# Side-chain swaps in an antibody Fv against antibiotic biosynthesis monooxygenase

The target was antibiotic biosynthesis monooxygenase from Plesiomonas shigelloides.

Target sequence (residues unprefixed): MQDIYIATFIFQKKEYDGEFYALDDKIADYAKQSEGYLGDESYENPQTGQLINLYYWQGKQGMEDVIHNKLHGEAKSKQARWLNGYQVTISKLEAAYNDGVLPHPLAHIKPR

Starting Fv (heavy chain H: and light chain L:, each numbered sequentially): VH: QVQLQESGPGLVAPSQSLSITCTVSGFPLRKYYMNWVRQPPGKGLEWLGMIQNVGYIFYNSALKSRLSISKDNSKSQVFLKMNSLHTDDTARYYCARTSLSNFGYWGQGTTLTVSS VL: DIVLTQSPASLSASVGETVTITCRASGNIEFRLAWYQQKQGKSPQLLVYSALALADGVPSRFSGSGSGTQYSLKINSLQPEDFGSYYCQHNLNYPLTFGGGTKLEIK

Predicted starting complex, target first:
């Protein structure tokens, strides 16, 4: 069984416009079609406006395809227009636990 | 090719319940958000609710007490149930898949008439 | 809930004219606005998303504009196939809501 990979994107808002949201929408649609895609979550910090997106894959090929597409589609000069910073972390899942109450992107995957 | 098709009872008496099924093909249901929207005859569109890819459900607040949305990923089906029907619930009912964070793909809709 | 107010409710125009439909939101929706076209007896079709971007296959005579609480859909050089109803919709937060619609009729 292939490992589960997680990409976490944190964006510190400078100024978002329609072009930003359109690009983000296209990348999200691309991710849903990628190999091994399991799900995603999106959160926003209401005090700072930081957008936090987490994407989950079984195997890493689909994740790598999405990361390359997202980075290329957000040409470095355009990122400075929208963001006062960003962070991307790539993780391999070690364990997942739940009590069955919350919907979870990995709910259909055997734990641990 | 993406396809969505609604099926429902057509005619239902007041105070009864509605059950409509949206059957999808051409994409894996588990990966996408699915919405229900209705349109009374000669009137505008009203969003009823949505079920997210992982199963969170959001409802139109005005109708929340009467609505239930669920899905079966293995059968590629999304379900809408509505209780305590009024004649005002007469409408064409659509399911729609989210694309570009909006309703990118729509079914043809199915007409519900609530009448004695 | 965010209320979207479309104007005009109906509009008559001739082929070749340019028309503009407006959508006003009860609060700032940060470009999170879509436009749909619905022809008589058909399902709605997405035209514009994120206020400004055309959906795939939509002719370039359609354009979206606006920011904050004020948004517009413009149709340049109106064609016979453009007659029908138009709806704005926001996706800032839940519930998702539609504008009341604009019926575009041939003059």
């Amino acid at each position: 069984m292939q490992d589960i990979y997680i990409a976490t994107f944190i964006f510190q808002k400078k100024e978002y416009d329609g072009e930003f949201y359109a690009l983000d929408d296209k990348i999200a649609d691309y991710a849903k079609q990628s190999e091994g895609y399991l799900g995603d979550e999106s959160y926003e910090n209401p005090q700072t406006g930081q957008l936090i997106n987490l994407y989950y894959w079984q195997g890493k090929q689909g994740m790598e395809d999405v990361i390359h597409n997202k980075l290329h589609g957000e040409a470095k000069s355009k990122q400075a227009r929208w963001l006062n910073g960003y962070q991307v972390t790539i993780s391999k899942l070690e364990a997942a636990y739940n009590d069955g109450v919350l919907p979870h992107p990995l709910a259909h995957i055997k734990p641990r | 090719q993406v396809q969505l098709q609604e099926s429902g009872p057509g005619l239902v008496a007041p105070s009864q319940s509605l059950s409509i099924t949206c059957t999808v093909s051409g994409f894996p249901l588990r990966k996408y958000y699915m919405n229900w929207v209705r349109q009374p005859p000669g009137k505008g569109l009203e969003w009823l609710g949505m079920i997210q890819n992982v199963g969170y459900i959001f409802y139109n607040s005005a109708l929340k007490s009467r609505l239930s949305i669920s899905k079966d990923n293995s059968k590629s089906q999304v379900f809408l149930k509505m209780n305590s029907l009024h004649t005002d619930d007469t409408a064409r009912y659509y399911c729609a898949r989210t694309s570009l964070s909006n309703f990118g793909y729509w079914g043809q809709g199915t007409t519900l008439t609530v009448s004695s | 809930d965010i209320v979207l107010t479309q104007s005009p409710a109906s509009l008559s125009a001739s082929v070749g004219e340019t028309v503009t439909i407006t959508c006003r939101a009860s609060g700032n929706i940060e470009f999170r606005l879509a436009w749909y076209q619905q022809k008589q007896g058909k399902s709605p079709q997405l035209l514009v998303y994120s206020a400004l971007a055309l959906a795939d296959g939509v002719p370039s005579r359609f354009s979206g504009s606006g920011s904050g609480t004020q948004y517009s859909l413009k149709i340049n050089s109106l064609q016979p196939e453009d007659f029908g109803s138009y709806y704005c919709q926001h996706n800032l937060n839940y519930p998702l809501t539609f504008g009341g619609g604009t019926k575009l009729e041939i003059k």

All structures and outcomes described here came from computational prediction, and none was measured.

## Phenylalanine in place of H:Tyr56

The first mutant removed the hydroxyl from H:Tyr56, which rested against target Pro103. The predicted effect was unfavorable for binding, and the starting design remained the incumbent. No reliable pose emerged, so any role for the hydroxyl was conjectural.

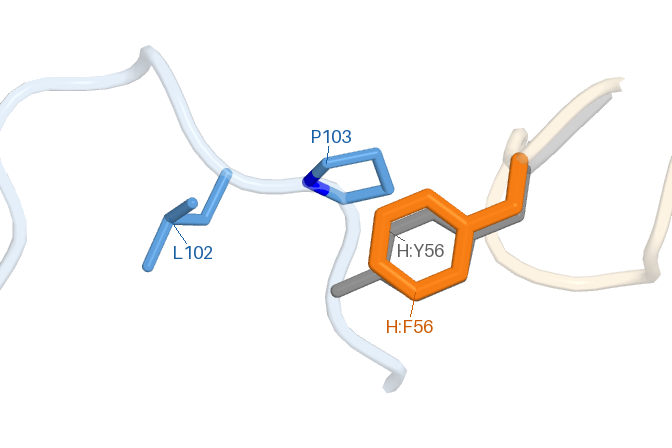
Phenylalanine (orange) in place of H:Tyr56 (gray), with target Leu102 and Pro103 (blue). Dashes in these pictures mark polar contacts in a single prediction; the discussion ignores those that don't recur across predictions.

## Isoleucine in place of L:Leu52

L:Leu52, in CDR-L2, lay against target Gly18. Isoleucine was predicted to make the Fv bind better, and the mutant became the incumbent. The contact was unchanged, although the earlier branching of isoleucine may have fitted the surface at this glycine more closely.

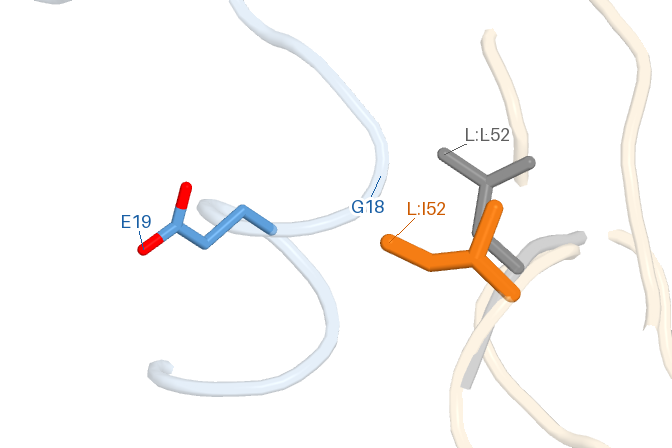
Isoleucine in place of L:Leu52, with target Gly18 and Glu19.

## Arginine in place of H:Lys31 and tryptophan in place of H:Tyr56

H:Lys31 touched target Tyr37, and H:Tyr56 touched Pro103. With both swaps the Fv ended up a stronger predicted binder, and both were kept. H:Arg31 retained Tyr37 and added hydrogen bonds to the backbone of Lys32 and Ser34, while the larger ring of H:Trp56 covered Leu102 as well as Pro103. Either could have supplied the gain.

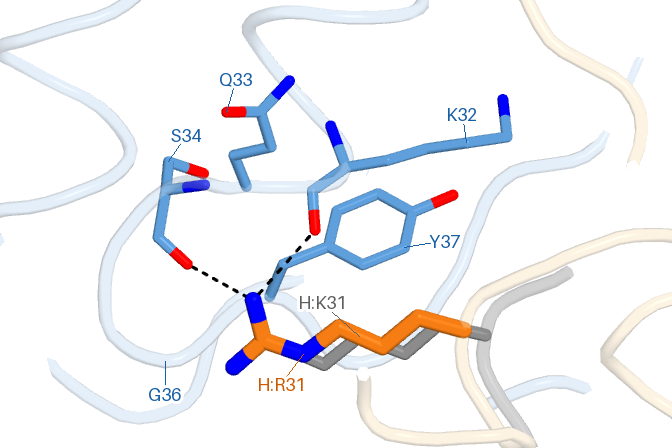
Arginine in place of H:Lys31, with target Lys32, Ser34 and Tyr37.

## Tryptophan in place of H:Val54, valine in place of H:Trp56 and arginine in place of H:Leu100

H:Val54 and H:Trp56 covered the target loop from Leu102 to Pro105, while H:Leu100 met helical Asp25, Lys26 and Asp29. This mutant gripped the target worse in the model and was dropped. H:Trp54 added Asp40 and Glu41, and H:Arg100 formed salt bridges with Asp24 and Asp40. However, H:Val56 lost Leu102, and the hydrogen bonds from the H:100 backbone to Asp29 and from L:Ser50 to Asp25 disappeared. These losses may have outweighed the additions.

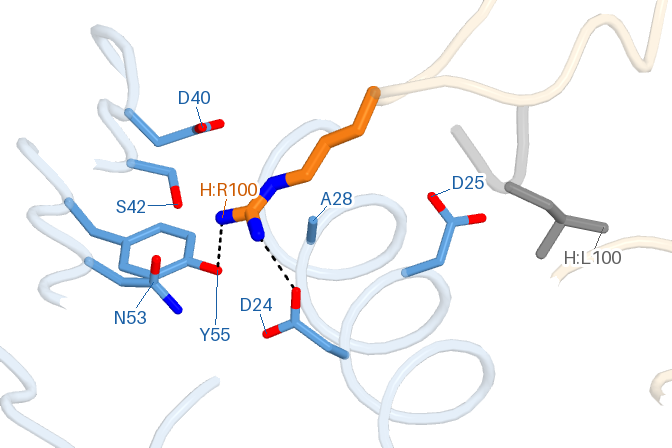
Arginine in place of H:Leu100, with the old binder overlaid on the new pose beside target Asp24, Asp40 and Tyr55.

## Aspartate in place of H:Tyr33

H:Tyr33, in CDR-H1, only grazed target Asp40. Aspartate left the predicted hold tighter than the incumbent's and was carried forward. It made no persistent target contact, so the contacts did not explain the improvement.

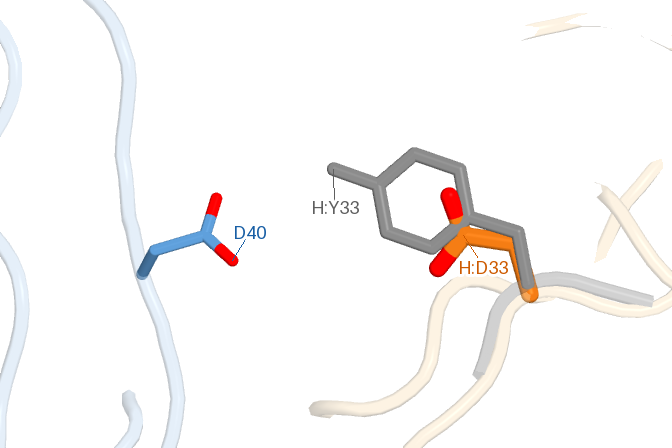
Aspartate in place of H:Tyr33, with target Asp40.

## Leucine in place of H:Ser99, aspartate in place of H:Ser101 and leucine in place of L:Phe31

The two CDR-H3 serines hydrogen-bonded to target Asp29 and Asp25 respectively, and L:Phe31 lay against Asp17, Gly18 and Tyr21. The swaps were predicted to weaken binding greatly and were discarded. No credible pose was found. Removing two hydroxyl donors and setting a carboxylate beside an acidic helix was a plausible cause.

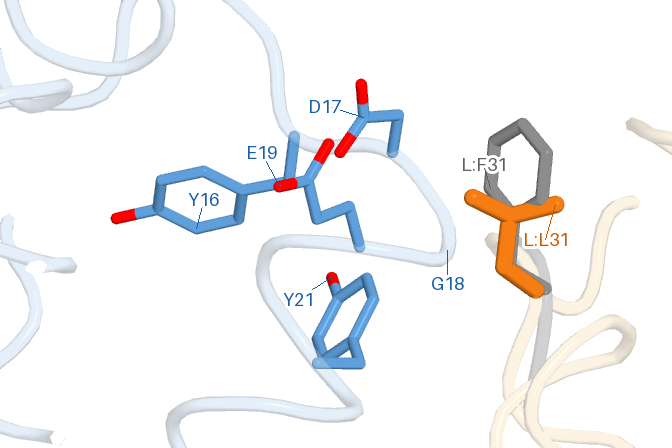
Leucine in place of L:Phe31, overlaid on the earlier pose beside target Asp17, Gly18 and Tyr21.

## Histidine in place of H:Leu100

H:Leu100 leaned on target Asp25, Lys26 and Asp29, its backbone bonding to the last. The computed effect of histidine was unfavorable, so leucine stayed. Histidine kept the backbone bond and added another to Asp29 but lost the packing, suggesting that nonpolar contact mattered more here.

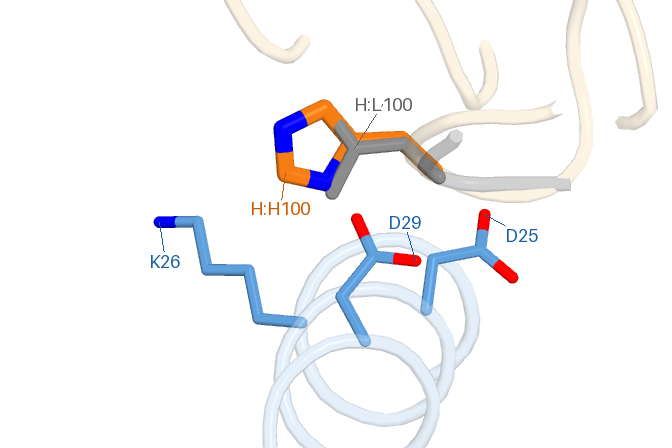
Histidine in place of H:Leu100, with target Asp25, Lys26 and Asp29.

## Glutamine in place of H:Tyr32 and tyrosines in place of L:Phe31 and L:Leu92

H:Tyr32 touched target Lys32, L:Phe31 covered Asp17, Gly18 and Tyr21, and L:Leu92 had no stable target partner. Together the swaps made the modelled Fv bind better, giving a new incumbent. H:Gln32 only brushed Lys32, L:Tyr31 kept Asp17 and Gly18, and L:Tyr92 made no lasting contact. The benefit may have been indirect, since H:Asp33 gained a salt bridge to Lys32 and L:Glu30 a hydrogen bond to Tyr21.

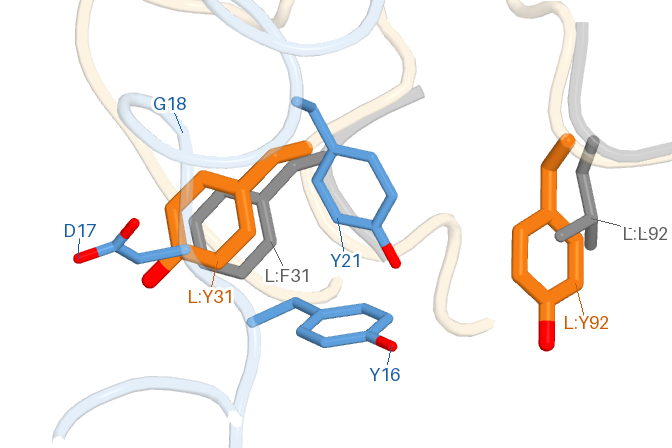
Tyrosines in place of L:Phe31 and L:Leu92, with target Asp17, Gly18 and Tyr21.

## Leucine in place of H:Gln32, phenylalanine in place of L:Glu30 and leucine in place of L:Ile52

H:Gln32 skimmed target Lys32, L:Glu30 formed a salt bridge with Lys13 and a hydrogen bond with Tyr21, and L:Ile52 met Gly18. The mutant ended up a far weaker predicted binder and was set aside. H:Leu32 had no steady contact, L:Phe30 scarcely reached Tyr21, and L:Leu52 kept Gly18. Losing the glutamate's polar bonds and reversing an earlier favorable swap probably both contributed.

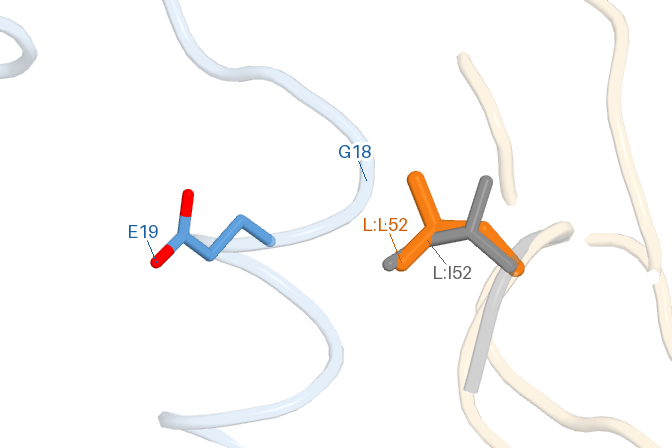
Leucine in place of L:Ile52, with target Gly18 and Glu19.

## Isoleucine in place of L:Arg32

L:Arg32, in CDR-L1, lay against target Tyr21 and formed a salt bridge with Asp25. With isoleucine the predicted grip was worse, and arginine was retained. The Tyr21 contact survived, pointing to the missing charge pair as the likely cost.

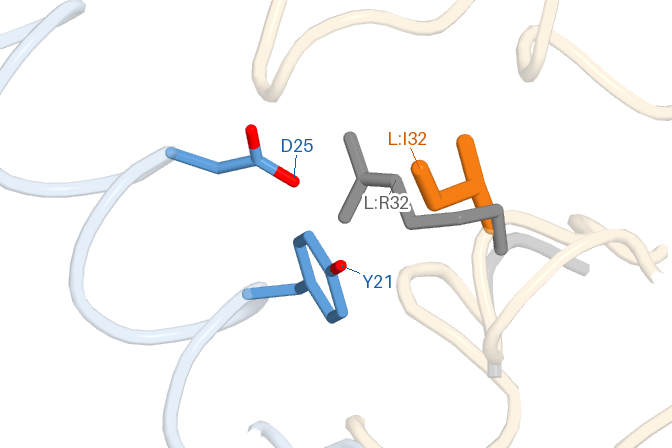
Isoleucine in place of L:Arg32, with target Tyr21 and Asp25.

## Asparagine in place of H:Trp56, glycine in place of H:Ser101 and isoleucine in place of L:Ser50

H:Trp56 covered target Leu102 and Pro103 and bonded to the latter's backbone. Both serines hydrogen-bonded to Asp25, and L:Ser50 also to the backbone of Tyr21 and Ala22. The swaps left the computed hold far looser, and none was kept. The pose was too uncertain to interpret, although both hydroxyls serving Asp25 were necessarily gone.

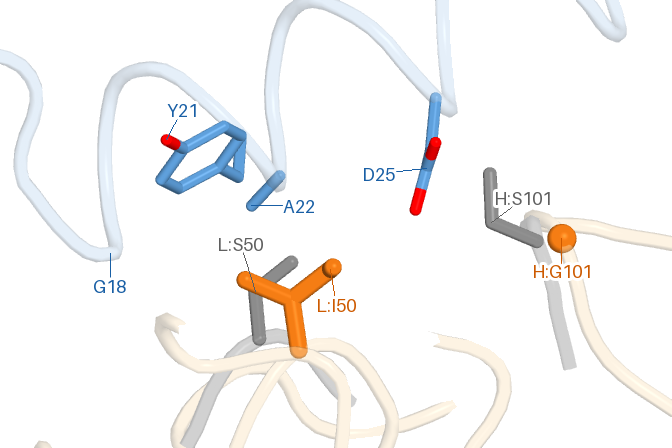
Isoleucine in place of L:Ser50 and glycine in place of H:Ser101, with target Tyr21, Ala22 and Asp25.

## Tyrosine in place of H:Ser101 and tryptophan in place of L:Tyr49

H:Ser101 bonded to target Asp25, while the framework residue L:Tyr49 lay along Ala22, Asp25 and Lys26. The pair was predicted to weaken binding sharply and was rejected. No dependable pose resulted, possibly because two enlarged side chains crowded the same helix.

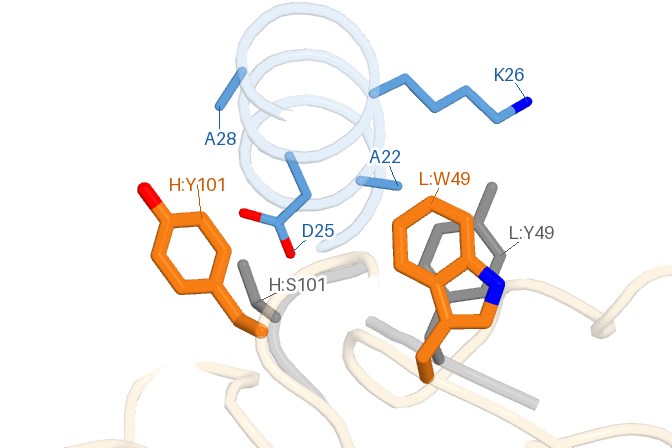
Tryptophan in place of L:Tyr49 and tyrosine in place of H:Ser101, with target Ala22, Asp25 and Lys26.

## Asparagine in place of H:Val54 and isoleucine in place of L:Ser50

H:Val54 touched target Pro103, His104 and Pro105, and L:Ser50 hydrogen-bonded to Tyr21, Ala22 and Asp25. The predicted effect was strongly unfavorable, and the incumbent stood. H:Asn54 bonded to the backbone of Asp40 and His104, but neighboring H:Trp56 lost Leu102 and its bond to Pro103. L:Ile50 met Gly18, Tyr21 and Ala22 without hydrogen bonds. Each site seemed to prefer its original polarity, although neither swap was tested alone.

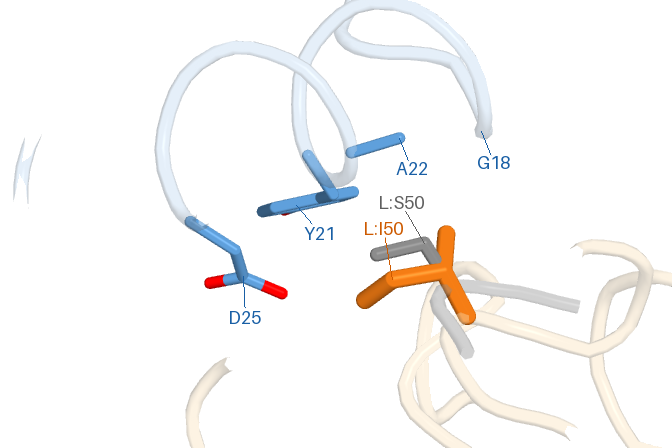
Isoleucine in place of L:Ser50, with target Gly18, Tyr21, Ala22 and Asp25.

## Phenylalanine in place of H:Trp56 and glutamine in place of H:Leu100

H:Trp56 engaged target Leu102 and Pro103, and H:Leu100 rested on Asp25 and Lys26. These swaps were predicted to make the Fv bind far worse and were abandoned. H:Phe56, lacking the indole donor, merely touched Pro103, and H:Gln100 kept only the backbone bond to Asp29. Reduced packing at both sites was a likely reason.

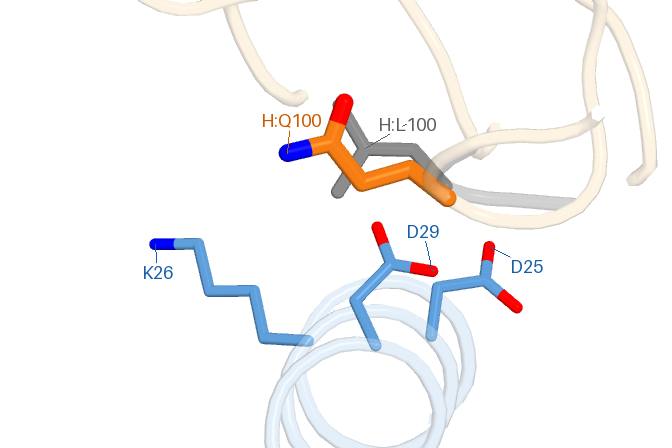
Glutamine in place of H:Leu100, with target Asp25, Lys26 and Asp29.

## Tyrosine in place of H:Ser101

H:Ser101, a hydrogen-bond partner of target Asp25, was now swapped alone. The Fv ended up a weaker predicted binder, so serine remained. Tyrosine pressed against Asp25 without bonding, and H:Ser99 and H:Leu100 lost their bonds to Asp29, suggesting that its bulk displaced CDR-H3.

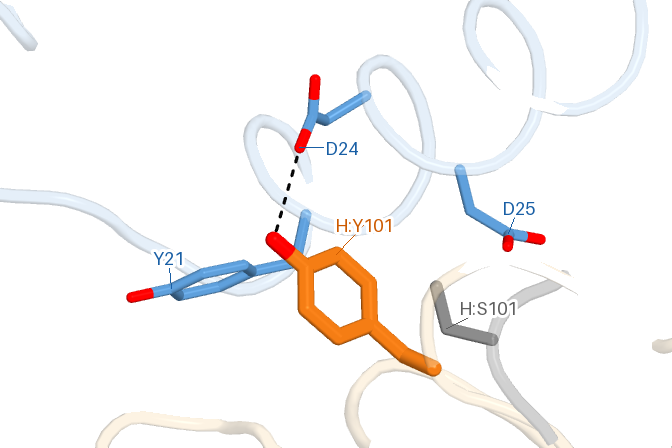
Tyrosine in place of H:Ser101, with target Tyr21, Asp24 and Asp25.

## Serine in place of H:Arg31, tyrosine in place of H:Asp33 and arginine in place of H:Ser101

H:Arg31 bonded to the target backbone at Lys32 and Ser34, H:Asp33 paired with Lys32, and H:Ser101 bonded to Asp25. With these swaps the modelled grip was worse, and the incumbent was unchanged. H:Arg101 formed salt bridges with Asp24 and Asp25, but H:Ser31 and H:Tyr33 only leaned on Tyr37 and Lys32 respectively. The new charge pairs apparently did not offset the bonds lost from CDR-H1.

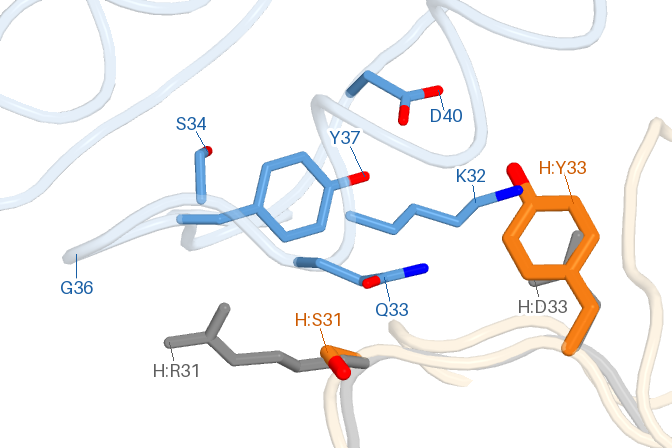
Serine in place of H:Arg31 and tyrosine in place of H:Asp33, with target Lys32, Ser34 and Tyr37.

## Lysine in place of H:Arg31, arginine in place of H:Asn53 and threonine in place of H:Ser99

H:Arg31 bonded to the target backbone at Lys32 and Ser34, H:Asn53 to Tyr37, and H:Ser99 to Asp29. The combination was predicted to weaken binding greatly and was not adopted. H:Lys31 lost the backbone bonds, and H:Thr99 hardly reached Asp29. H:Arg53 kept Tyr37 and paired with Asp40, but brought positive charge near Lys32, whose bridge to H:Asp33 vanished. Repulsion may have compounded the lost hydrogen bonds.

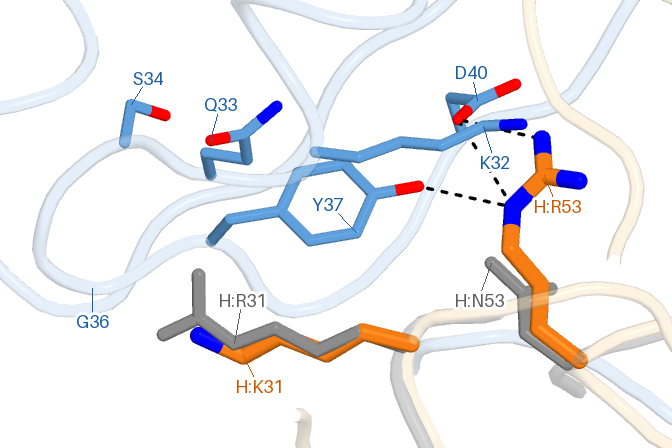
Lysine in place of H:Arg31 and arginine in place of H:Asn53, with target Lys32, Tyr37 and Asp40.

## The resulting design and the target's preferences

The eighth mutant was the best overall, with a confidently modelled interface and far better predicted binding than the start. It had acquired H:Arg31, H:Gln32, H:Asp33, H:Trp56, L:Tyr31, L:Ile52 and L:Tyr92.

Final sequence: VH: QVQLQESGPGLVAPSQSLSITCTVSGFPLRRQDMNWVRQPPGKGLEWLGMIQNVGWIFYNSALKSRLSISKDNSKSQVFLKMNSLHTDDTARYYCARTSLSNFGYWGQGTTLTVSS VL: DIVLTQSPASLSASVGETVTITCRASGNIEYRLAWYQQKQGKSPQLLVYSAIALADGVPSRFSGSGSGTQYSLKINSLQPEDFGSYYCQHNYNYPLTFGGGTKLEIK

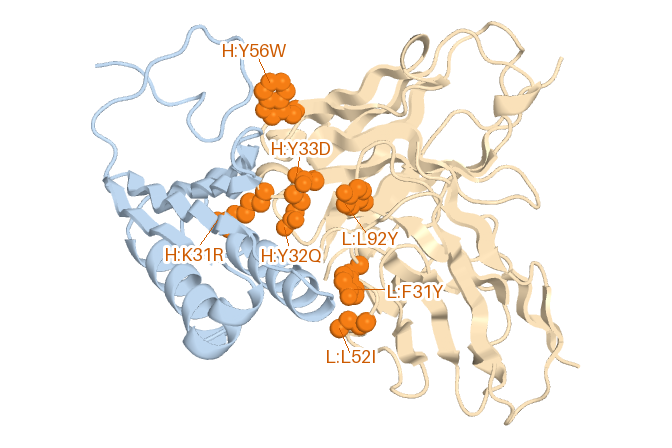
The final complex, with the target pale blue, the binder pale orange and the side chains that differ from the start as orange spheres.

Along the target's acidic helix, the predictions favored small hydroxyl donors at L:50, H:99 and H:101 for Asp25 and Asp29, and arginine at L:32 to pair with Asp25. Packing came from leucine at H:100, tyrosine at L:49 and isoleucine at L:52. Around Lys32 they favored arginine at H:31 for backbone bonds and aspartate at H:33, while glutamate at L:30 complemented Lys13. The loop from Leu102 to Pro105 was best served by valine at H:54 and tryptophan at H:56. Several of these preferences rested only on combined swaps.

The predictions disfavored enlarging the three serines, putting polar residues at H:100, shrinking H:Trp56 and placing positive charge at H:53 beside target Lys32. Mutants that gained salt bridges while giving up established hydrogen bonds were repeatedly predicted to bind worse.